This tutorial follows a nanobody designed against the DUF2007 domain-containing protein from Verrucomicrobiaceae.

Target sequence: MRMLYKSHRSEIIGLYQSHLETLGIETMLKNQFTEGTWSTDPDCPELWVLDSQQYEQAVVALQQLGVS

Starting nanobody, with residues numbered sequentially along the chain: QVQLQESGGGLVQAGGSLRLSCAASGRTSSIIIMGWFRQAPGKEREFVATISMKVDVTYYTDSVKGRFTISRDNAKNTVYLQMNSLKPDDTAVYYCAAIDESLHLDSGHDSYDYWGQGTQVTVSS

This is the structural model for those sequences.
Amino acid sequence: MRMLYKSHRSEIIGLYQSHLETLGIETMLKNQFTEGTWSTDPDCPELWVLDSQQYEQAVVALQQLGVS
Amino acid sequence: QVQLQESGGGLVQAGGSLRLSCAASGRTSSIIIMGWFRQAPGKEREFVATISMKVDVTYYTDSVKGRFTISRDNAKNTVYLQMNSLKPDDTAVYYCAAIDESLHLDSGHDSYDYWGQGTQVTVSS
Repeated sequence: MRMLYKSHRSEIIGLYQSHLETLGIETMLKNQFTEGTWSTDPDCPELWVLDSQQYEQAVVALQQLGVS
Repeated sequence: QVQLQESGGGLVQAGGSLRLSCAASGRTSSIIIMGWFRQAPGKEREFVATISMKVDVTYYTDSVKGRFTISRDNAKNTVYLQMNSLKPDDTAVYYCAAIDESLHLDSGHDSYDYWGQGTQVTVSS
């Protein structure tokens, strides 16, 4: 697994996951219950690519959404 | 700069439907994401639904899945929220929000850059 993106807004993470899964890139969410908590960055919601060899494909897919 | 204008709120009986609209005007070419939030009195504003303006992808909070549908019309720079099977718990001011790609400069990509003034939705039992 490899972390692809993190955001304090779980709705942004959910939108990105939906896009990646439509493209056949399997993902997992971590820390999704920590939305709105700013005291620790490790608790920030995270989107992970399950197959690390799909990581660069996933980065390109996020660019389609306007994520730089 | 971008301005967001919500419309379509009102009073409806439980089980009824409403359709909200949010029109974006101004320099809209860099808007990548639009969404709906709501705030009931005495509560924090909460996420309802979001849609990509670039690809056909949406996301919803659990309590509205199957009842609410977000959609867009890029020719009009407008997003819609079709709200069906409304419950009294859906009573809130509904806000439209947008993310501008050109303003997103750091790892805190979770802030929305533009907000509308809100439209009241009231669901009576």

The structures here and every verdict on binding were computed, not measured in a laboratory.

The first trial was S107Y. Ser107 sits in CDR3, the nanobody's third binding loop, where it came only marginally near the target's Lys6. The swap was predicted to be neutral, so the parent sequence stayed as it was. Tyr107 found no lasting partner on the target, and the backbone hydrogen bond from the binder's Asp110 to the target's Arg9 disappeared. The added aromatic surface probably had nothing to rest against.

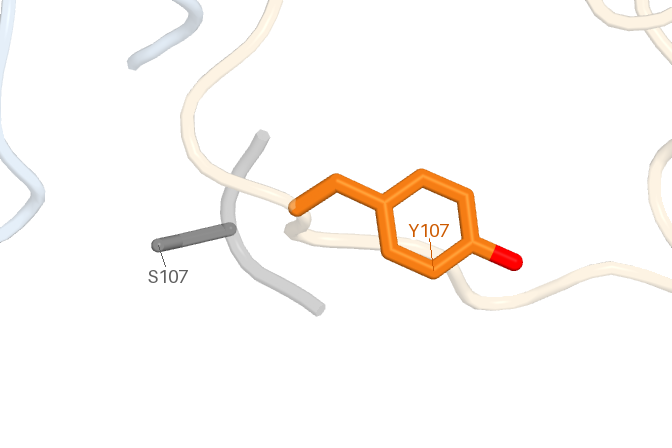
S107Y, with the old side chain gray, the new one orange and any target residues blue; the old binder is laid onto the new pose, and no target residue is close enough to be drawn. Dashes in these pictures mark polar contacts in a single prediction; the text counts only contacts that most of the models share.

The next trial joined K54S + D110I. Lys54, in CDR2, lay against the target's Leu65, while Asp110, in CDR3, made a backbone hydrogen bond to Arg9. By the score, the pair was inferior to the parent sequence, which was kept. The model could not place the variant reliably, so its new contacts cannot be read. Serine is too short to replace lysine's long carbon chain, and isoleucine removes a negative charge close to Arg9. Either change might have contributed, and this trial cannot separate them.

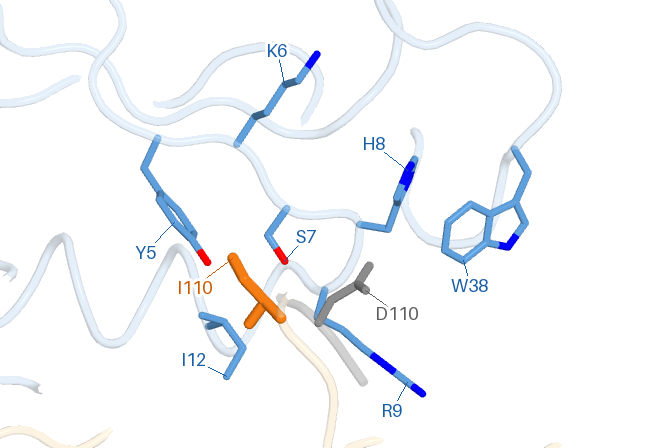
D110I, with the variant laid onto the earlier design's pose, near the target's Tyr5, Lys6, Ser7, His8, Arg9, Ile12 and Trp38.

I33F came next. Ile33, in CDR1, packed against Ile12 and Leu15 of the target. The prediction was neutral, and the parent sequence did not change. Phe33 kept both of those neighbors and also reached Tyr16 and Leu65, but the binder's Val57 lost its contact with Ser18. The wider hydrophobic contact may have been offset by that loss elsewhere.

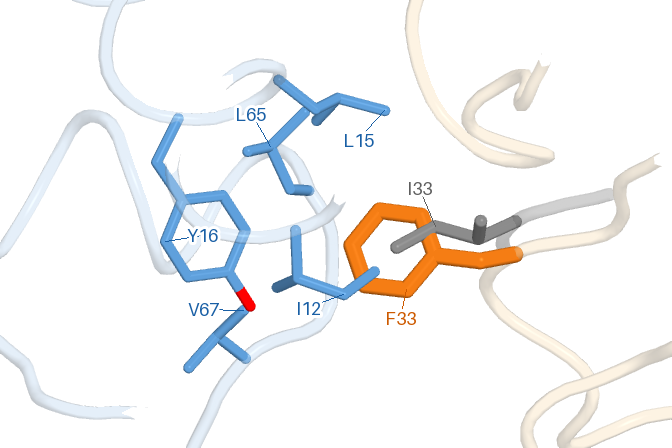
I33F, near the target's Ile12, Leu15, Tyr16, Leu65 and Val67.

S111E returned to CDR3, where Ser111 had no stable contact with the target. This swap was superior by the score, and Glu111 was carried into the parent sequence. The new side chain came loosely within reach of Arg9, and the binder's Thr50 now packed against the target's Glu11. The likeliest reason is charge: a negative side chain suits a place beside a positive arginine, even when the contact is loose.

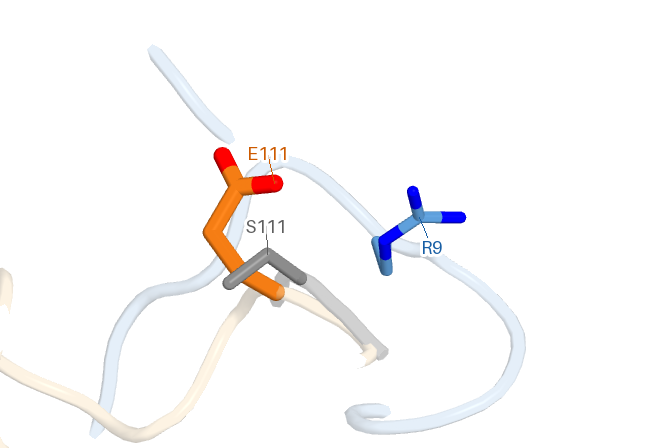
S111E, near the target's Arg9.

The following trial paired M53S + H109Y. Met53, in CDR2, had no stable target contact. His109, in CDR3, made a backbone hydrogen bond to Tyr5 and packed against Val67. Together the swaps were predicted to be beneficial, and both entered the parent sequence. Neither new residue held a stable contact of its own. The gains appeared at Asp110, which now formed hydrogen bonds to Tyr5 and Ser7 and packed against Ile12. The pair may have let the loop settle in a way that favored Asp110, but nothing here shows which swap mattered.

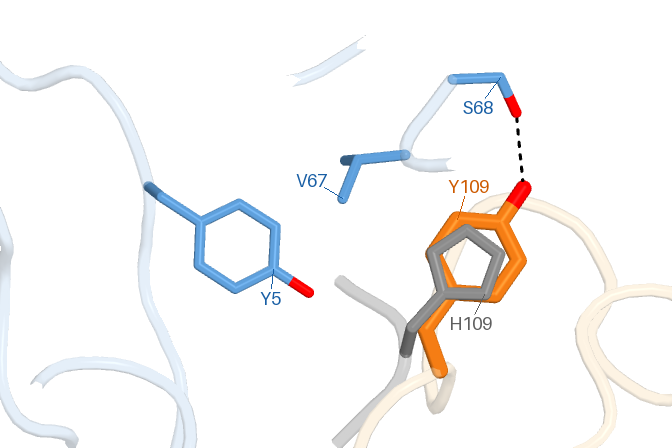
H109Y, near the target's Tyr5, Val67 and Ser68.

H104R was tried on this updated parent. His104, also in CDR3, had no stable contact with the target. The swap proved superior by the score, so Arg104 joined the parent sequence. It formed a hydrogen bond to Tyr5, and the binder's Glu101 gained one to Ser68. Arginine's longer, polar side chain probably allowed it to reach a partner that histidine had not.

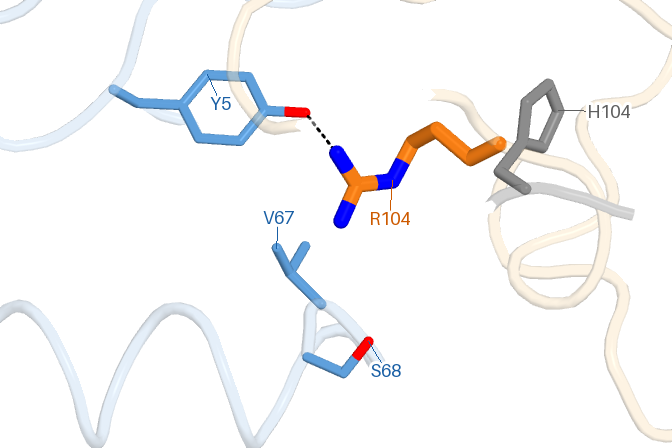
H104R, near the target's Tyr5, Val67 and Ser68.

Two CDR3 swaps were then combined, E101D + G108D. Glu101 made hydrogen bonds to Ser68, both to its backbone and to its side chain. Gly108 shared backbone-to-backbone hydrogen bonds with Lys6 and His8. The double variant was predicted to be deleterious, and the parent sequence was retained. Asp101 preserved both kinds of bond to Ser68. Asp108 packed against Lys6, but the backbone bonds at that position were gone. Their loss is a plausible cause, though the swaps were not tested apart.

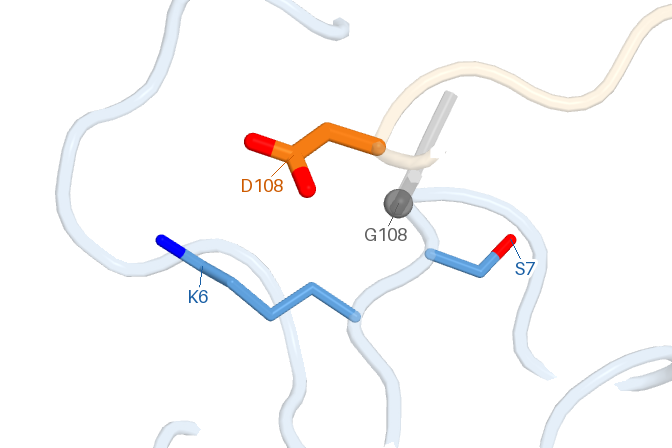
G108D, near the target's Lys6 and Ser7.

V57W + Y112F changed two loops at once. Val57, in CDR2, packed against Leu15, Ser18 and His19. Tyr112, in CDR3, packed against Arg9 and Glu11 and formed a hydrogen bond to Glu11. The combination was far inferior by the score, and the parent sequence stood. No trustworthy placement of the variant emerged. Tryptophan is much bulkier than valine, and phenylalanine lacks the hydroxyl that lets tyrosine form hydrogen bonds. Both differences could have hurt, but their shares are unknown.

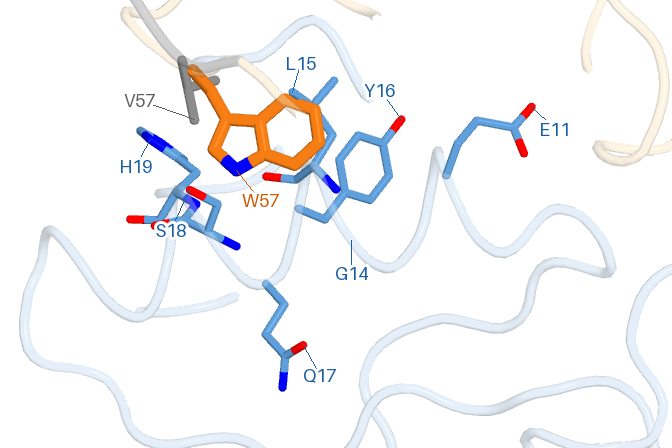
V57W, with the variant laid onto the earlier design's pose, near the target's Glu11, Gly14, Leu15, Tyr16, Gln17, Ser18 and His19.

V57H tested position 57 alone. The starting point was the same valine, packed against Leu15, Ser18 and His19. The swap was predicted to be strongly deleterious, leaving the parent sequence in place. Yet His57 kept all three neighbors and added hydrogen bonds to Ser18 and to the backbone of His19. The one listed loss was Asp110's backbone hydrogen bond to His8. These contacts do not explain so large a drop. A polar ring may simply suit this partly greasy spot less well than compact valine.

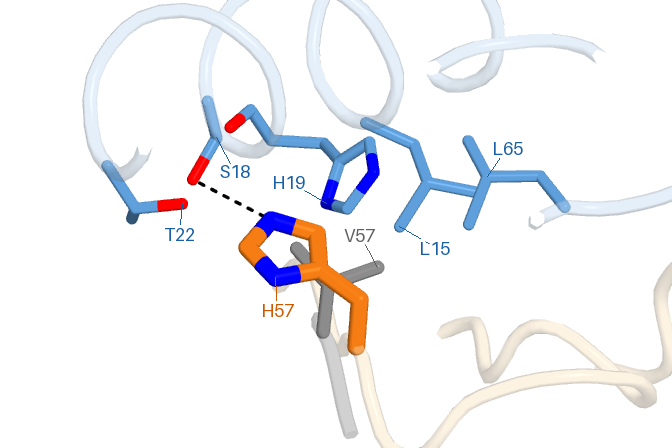
V57H, near the target's Leu15, Ser18, His19, Thr22 and Leu65.

S107Y was then repeated, this time in the updated parent. Ser107 lay at the margin of Tyr5 and Lys6. Once again the swap was predicted to be neutral, and serine remained in the parent sequence. Tyr107 spread toward Met3, Leu4, Tyr5 and Lys6, but only loosely. Its extra size apparently bought proximity without firm packing.

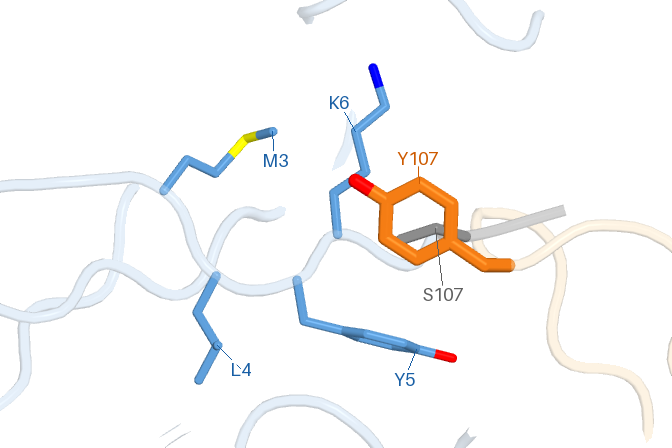
S107Y in the updated parent, near the target's Met3, Leu4, Tyr5 and Lys6.

E101L + E111D altered both acidic CDR3 positions. Glu101 held its hydrogen bonds to the backbone and side chain of Ser68, and Glu111 now formed a salt bridge with Arg9. By the score, the double swap was far inferior, and the parent sequence was unchanged. Asp111 kept the salt bridge, whereas Leu101 only grazed Gly66 and Ser68. Contacts from Lys54 to Leu65 and from Val57 to Ser18 were lost as well. Leucine's side chain cannot form hydrogen bonds, which makes E101L the likelier source of harm, but the pair alone cannot prove it.

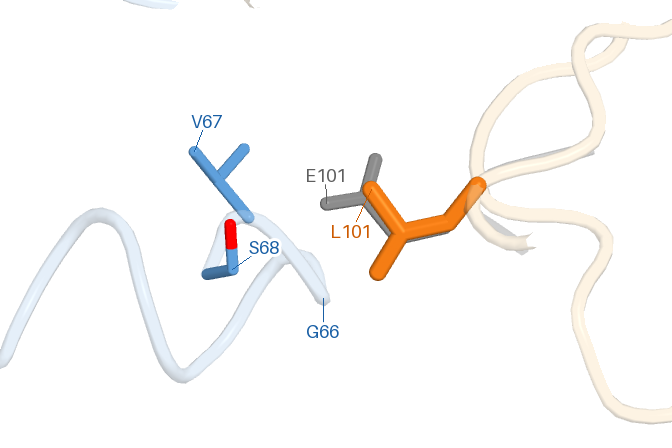
E101L, near the target's Gly66, Val67 and Ser68.

Y112T examined position 112 by itself. Tyr112 packed against Arg9 and Glu11 and made its hydrogen bond to Glu11. The swap was predicted to be strongly deleterious, so tyrosine stayed in the parent sequence. Thr112 had no stable target contact. The binder's Phe37 packed against Glu11, Thr50 made a hydrogen bond to the backbone of Glu11, and Thr58 gained a backbone hydrogen bond to Ser18. Against these gains, Glu101 lost a hydrogen bond to Ser68, and Asp110 lost those to Tyr5 and His8. Threonine is probably too small to fill tyrosine's place.

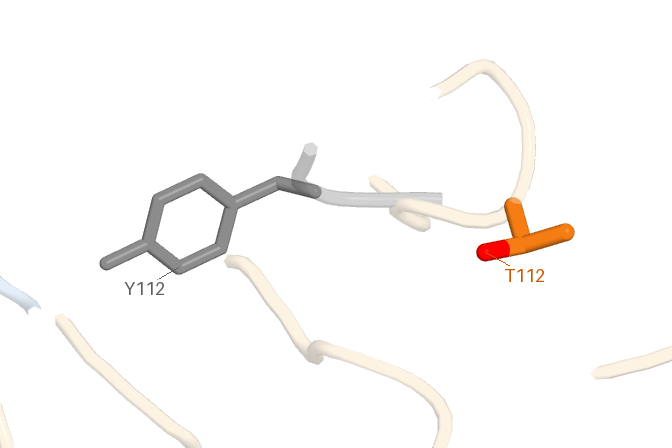
Y112T, with the old binder laid onto the new pose; no target residue is close enough to be drawn.

E101W put a large aromatic where Glu101 made its two kinds of hydrogen bond to Ser68. The result was far inferior by the score, and the parent sequence kept its glutamate. Trp101 packed against Ser68 but no longer formed hydrogen bonds to it. Elsewhere, Ile33 lost Tyr16 and Val57 lost Ser18. With no partner swap to share the blame, this trial suggests that packing at Ser68 does not make up for the missing polar bonds.

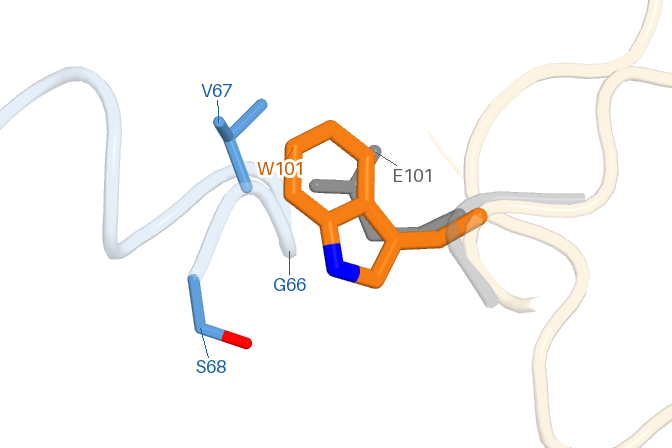
E101W, near the target's Gly66, Val67 and Ser68.

Y109N replaced a tyrosine that only skimmed the target's His8. It was predicted to be neutral, and the parent sequence did not change. Asn109 skimmed His8 in the same way. Because the old side chain made so little contact, there was probably little to lose.

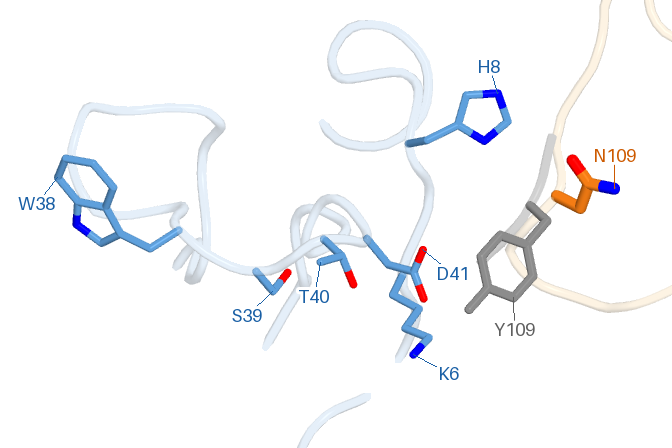
Y109N, near the target's Lys6, His8, Trp38, Ser39, Thr40 and Asp41.

Y109F started from the same slight contact with His8. The score put it level with the parent sequence, which was kept. Phe109 packed more firmly against His8, but the prediction did not reward it. Tyrosine's hydroxyl therefore seems dispensable here.

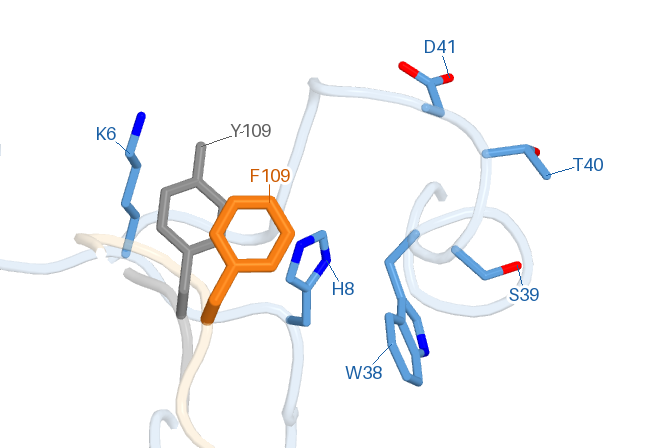
Y109F, near the target's Lys6, His8, Trp38, Ser39, Thr40 and Asp41.

D110Q altered a busy residue. Asp110 formed hydrogen bonds to Tyr5 and Ser7, made backbone hydrogen bonds to His8 and Arg9, and packed against Ile12. The swap was inferior by the score, and aspartate was retained in the parent sequence. Gln110 formed hydrogen bonds to Tyr5 and Tyr16 and packed against Tyr5 and Ile12, but the bonds to Ser7, His8 and Arg9 were missing. Glutamine is polar but uncharged and longer, so it probably could not reproduce aspartate's network.

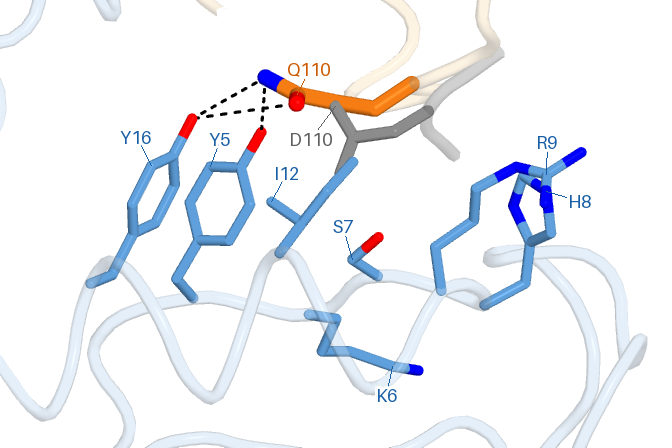
D110Q, near the target's Tyr5, Lys6, Ser7, His8, Arg9, Ile12 and Tyr16.

I99L exchanged one hydrophobic residue for another near the start of CDR3, where Ile99 packed against the target's Ile12. The prediction was neutral, and the parent sequence kept isoleucine. Leu99 touched Ile12 more lightly, and Val57 lost its contact with Ser18. The similar size and greasiness of the two side chains may explain why so little changed.

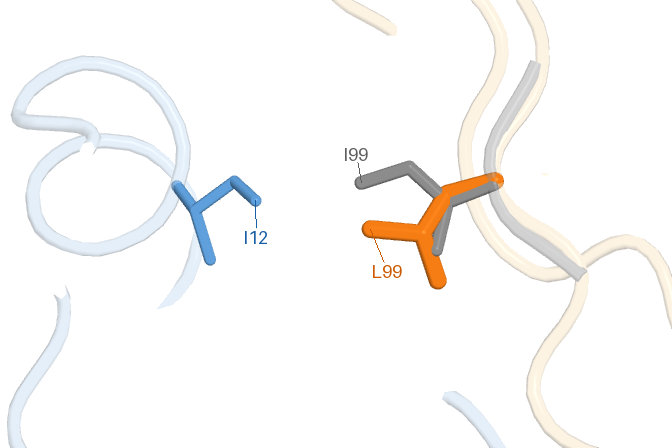
I99L, near the target's Ile12.

Y59F + I99S paired a CDR2 swap with one in CDR3. Tyr59 packed against Glu11, Gly14 and Leu15, and Ile99 against Ile12. Together the swaps were predicted to be strongly deleterious, and the parent sequence was held. The variant's placement was too uncertain to show any new contacts. Serine is small and polar, a poor stand-in for isoleucine beside Ile12, but the loss of Tyr59's hydroxyl could also have played a part.

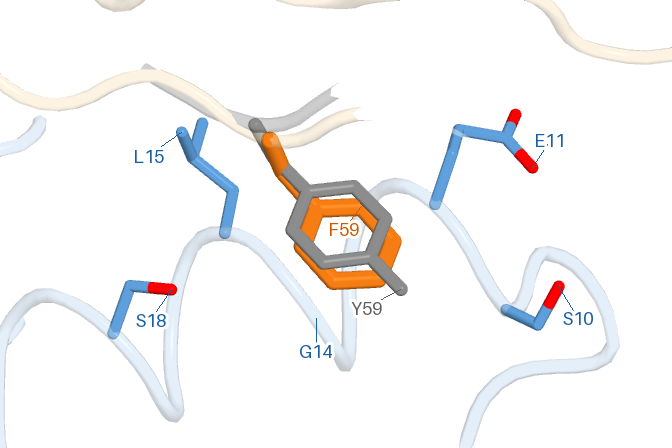
Y59F, near the target's Ser10, Glu11, Gly14, Leu15 and Ser18.

D110W + Y112K replaced two contact residues in CDR3: Asp110, with its hydrogen bonds to Tyr5, Ser7, His8 and Arg9 and its packing on Ile12, and Tyr112, which engaged Arg9 and Glu11. The pair was far inferior by the score, and the parent sequence remained. The binder shifted on the target. Trp110 packed against Arg9, and Lys112 had no stable contact. Phe37 reached Glu11 and the binder's Asp113 formed a salt bridge with Arg9, while Glu101 lost a hydrogen bond to Ser68. Losing Asp110's polar network probably contributed, although Y112T had already shown that changing position 112 alone could be very costly.

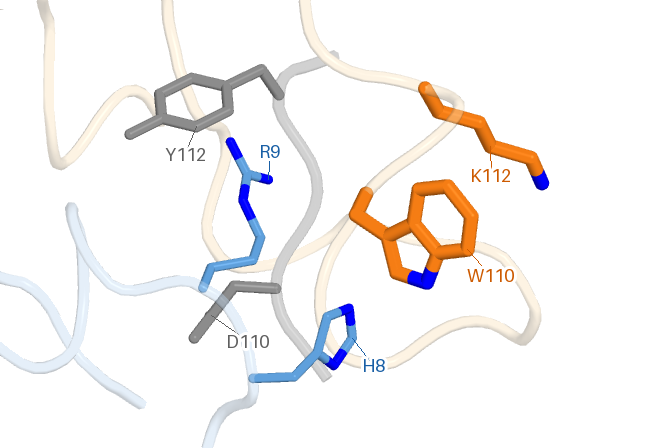
D110W + Y112K, with the old binder laid onto the new pose, near the target's His8 and Arg9.

The best design overall was therefore the parent sequence carrying M53S + H104R + H109Y + S111E. It was predicted to be far superior to the starting nanobody, with moderate confidence in its modelled interface.

Best design: QVQLQESGGGLVQAGGSLRLSCAASGRTSSIIIMGWFRQAPGKEREFVATISSKVDVTYYTDSVKGRFTISRDNAKNTVYLQMNSLKPDDTAVYYCAAIDESLRLDSGYDEYDYWGQGTQVTVSS

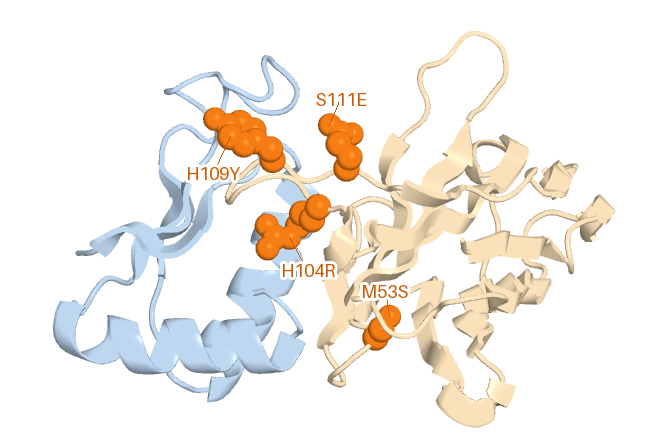
The whole final complex, with the target pale blue, the binder pale orange, and the side chains that differ from the start shown as orange spheres.

What does this target want from a binder? The predictions favor a CDR3 rich in polar and charged contacts, beside a hydrophobic patch formed with CDR1 and CDR2.

In CDR3, keep glutamate at 101 for its hydrogen bonds to Ser68; tryptophan there was predicted to be very costly. Arginine at 104 is favored for its bond to Tyr5, and glutamate at 111 for its charge opposite Arg9. Aspartate at 110 serves several partners at once, and glutamine did not replace it. Tyrosine at 112 combines packing with a hydrogen bond to Glu11, and threonine lost both. Glycine at 108 looks worth keeping for its backbone bonds, though it was changed only alongside another residue.

On the hydrophobic side, keep a compact valine at 57, since histidine fared far worse even with added hydrogen bonds. Isoleucine or phenylalanine is acceptable at 33, and isoleucine or leucine at 99. Tyr59 and Lys54 make useful-looking contacts, but their swaps were tested only in pairs, so their individual importance remains open.

Positions 107 and 109 are more forgiving: serine or tyrosine at the first, and tyrosine, asparagine or phenylalanine at the second, scored about alike. The broader lesson is to avoid trading established polar bonds for bulk or grease, and not to assume that an added contact means stronger predicted binding.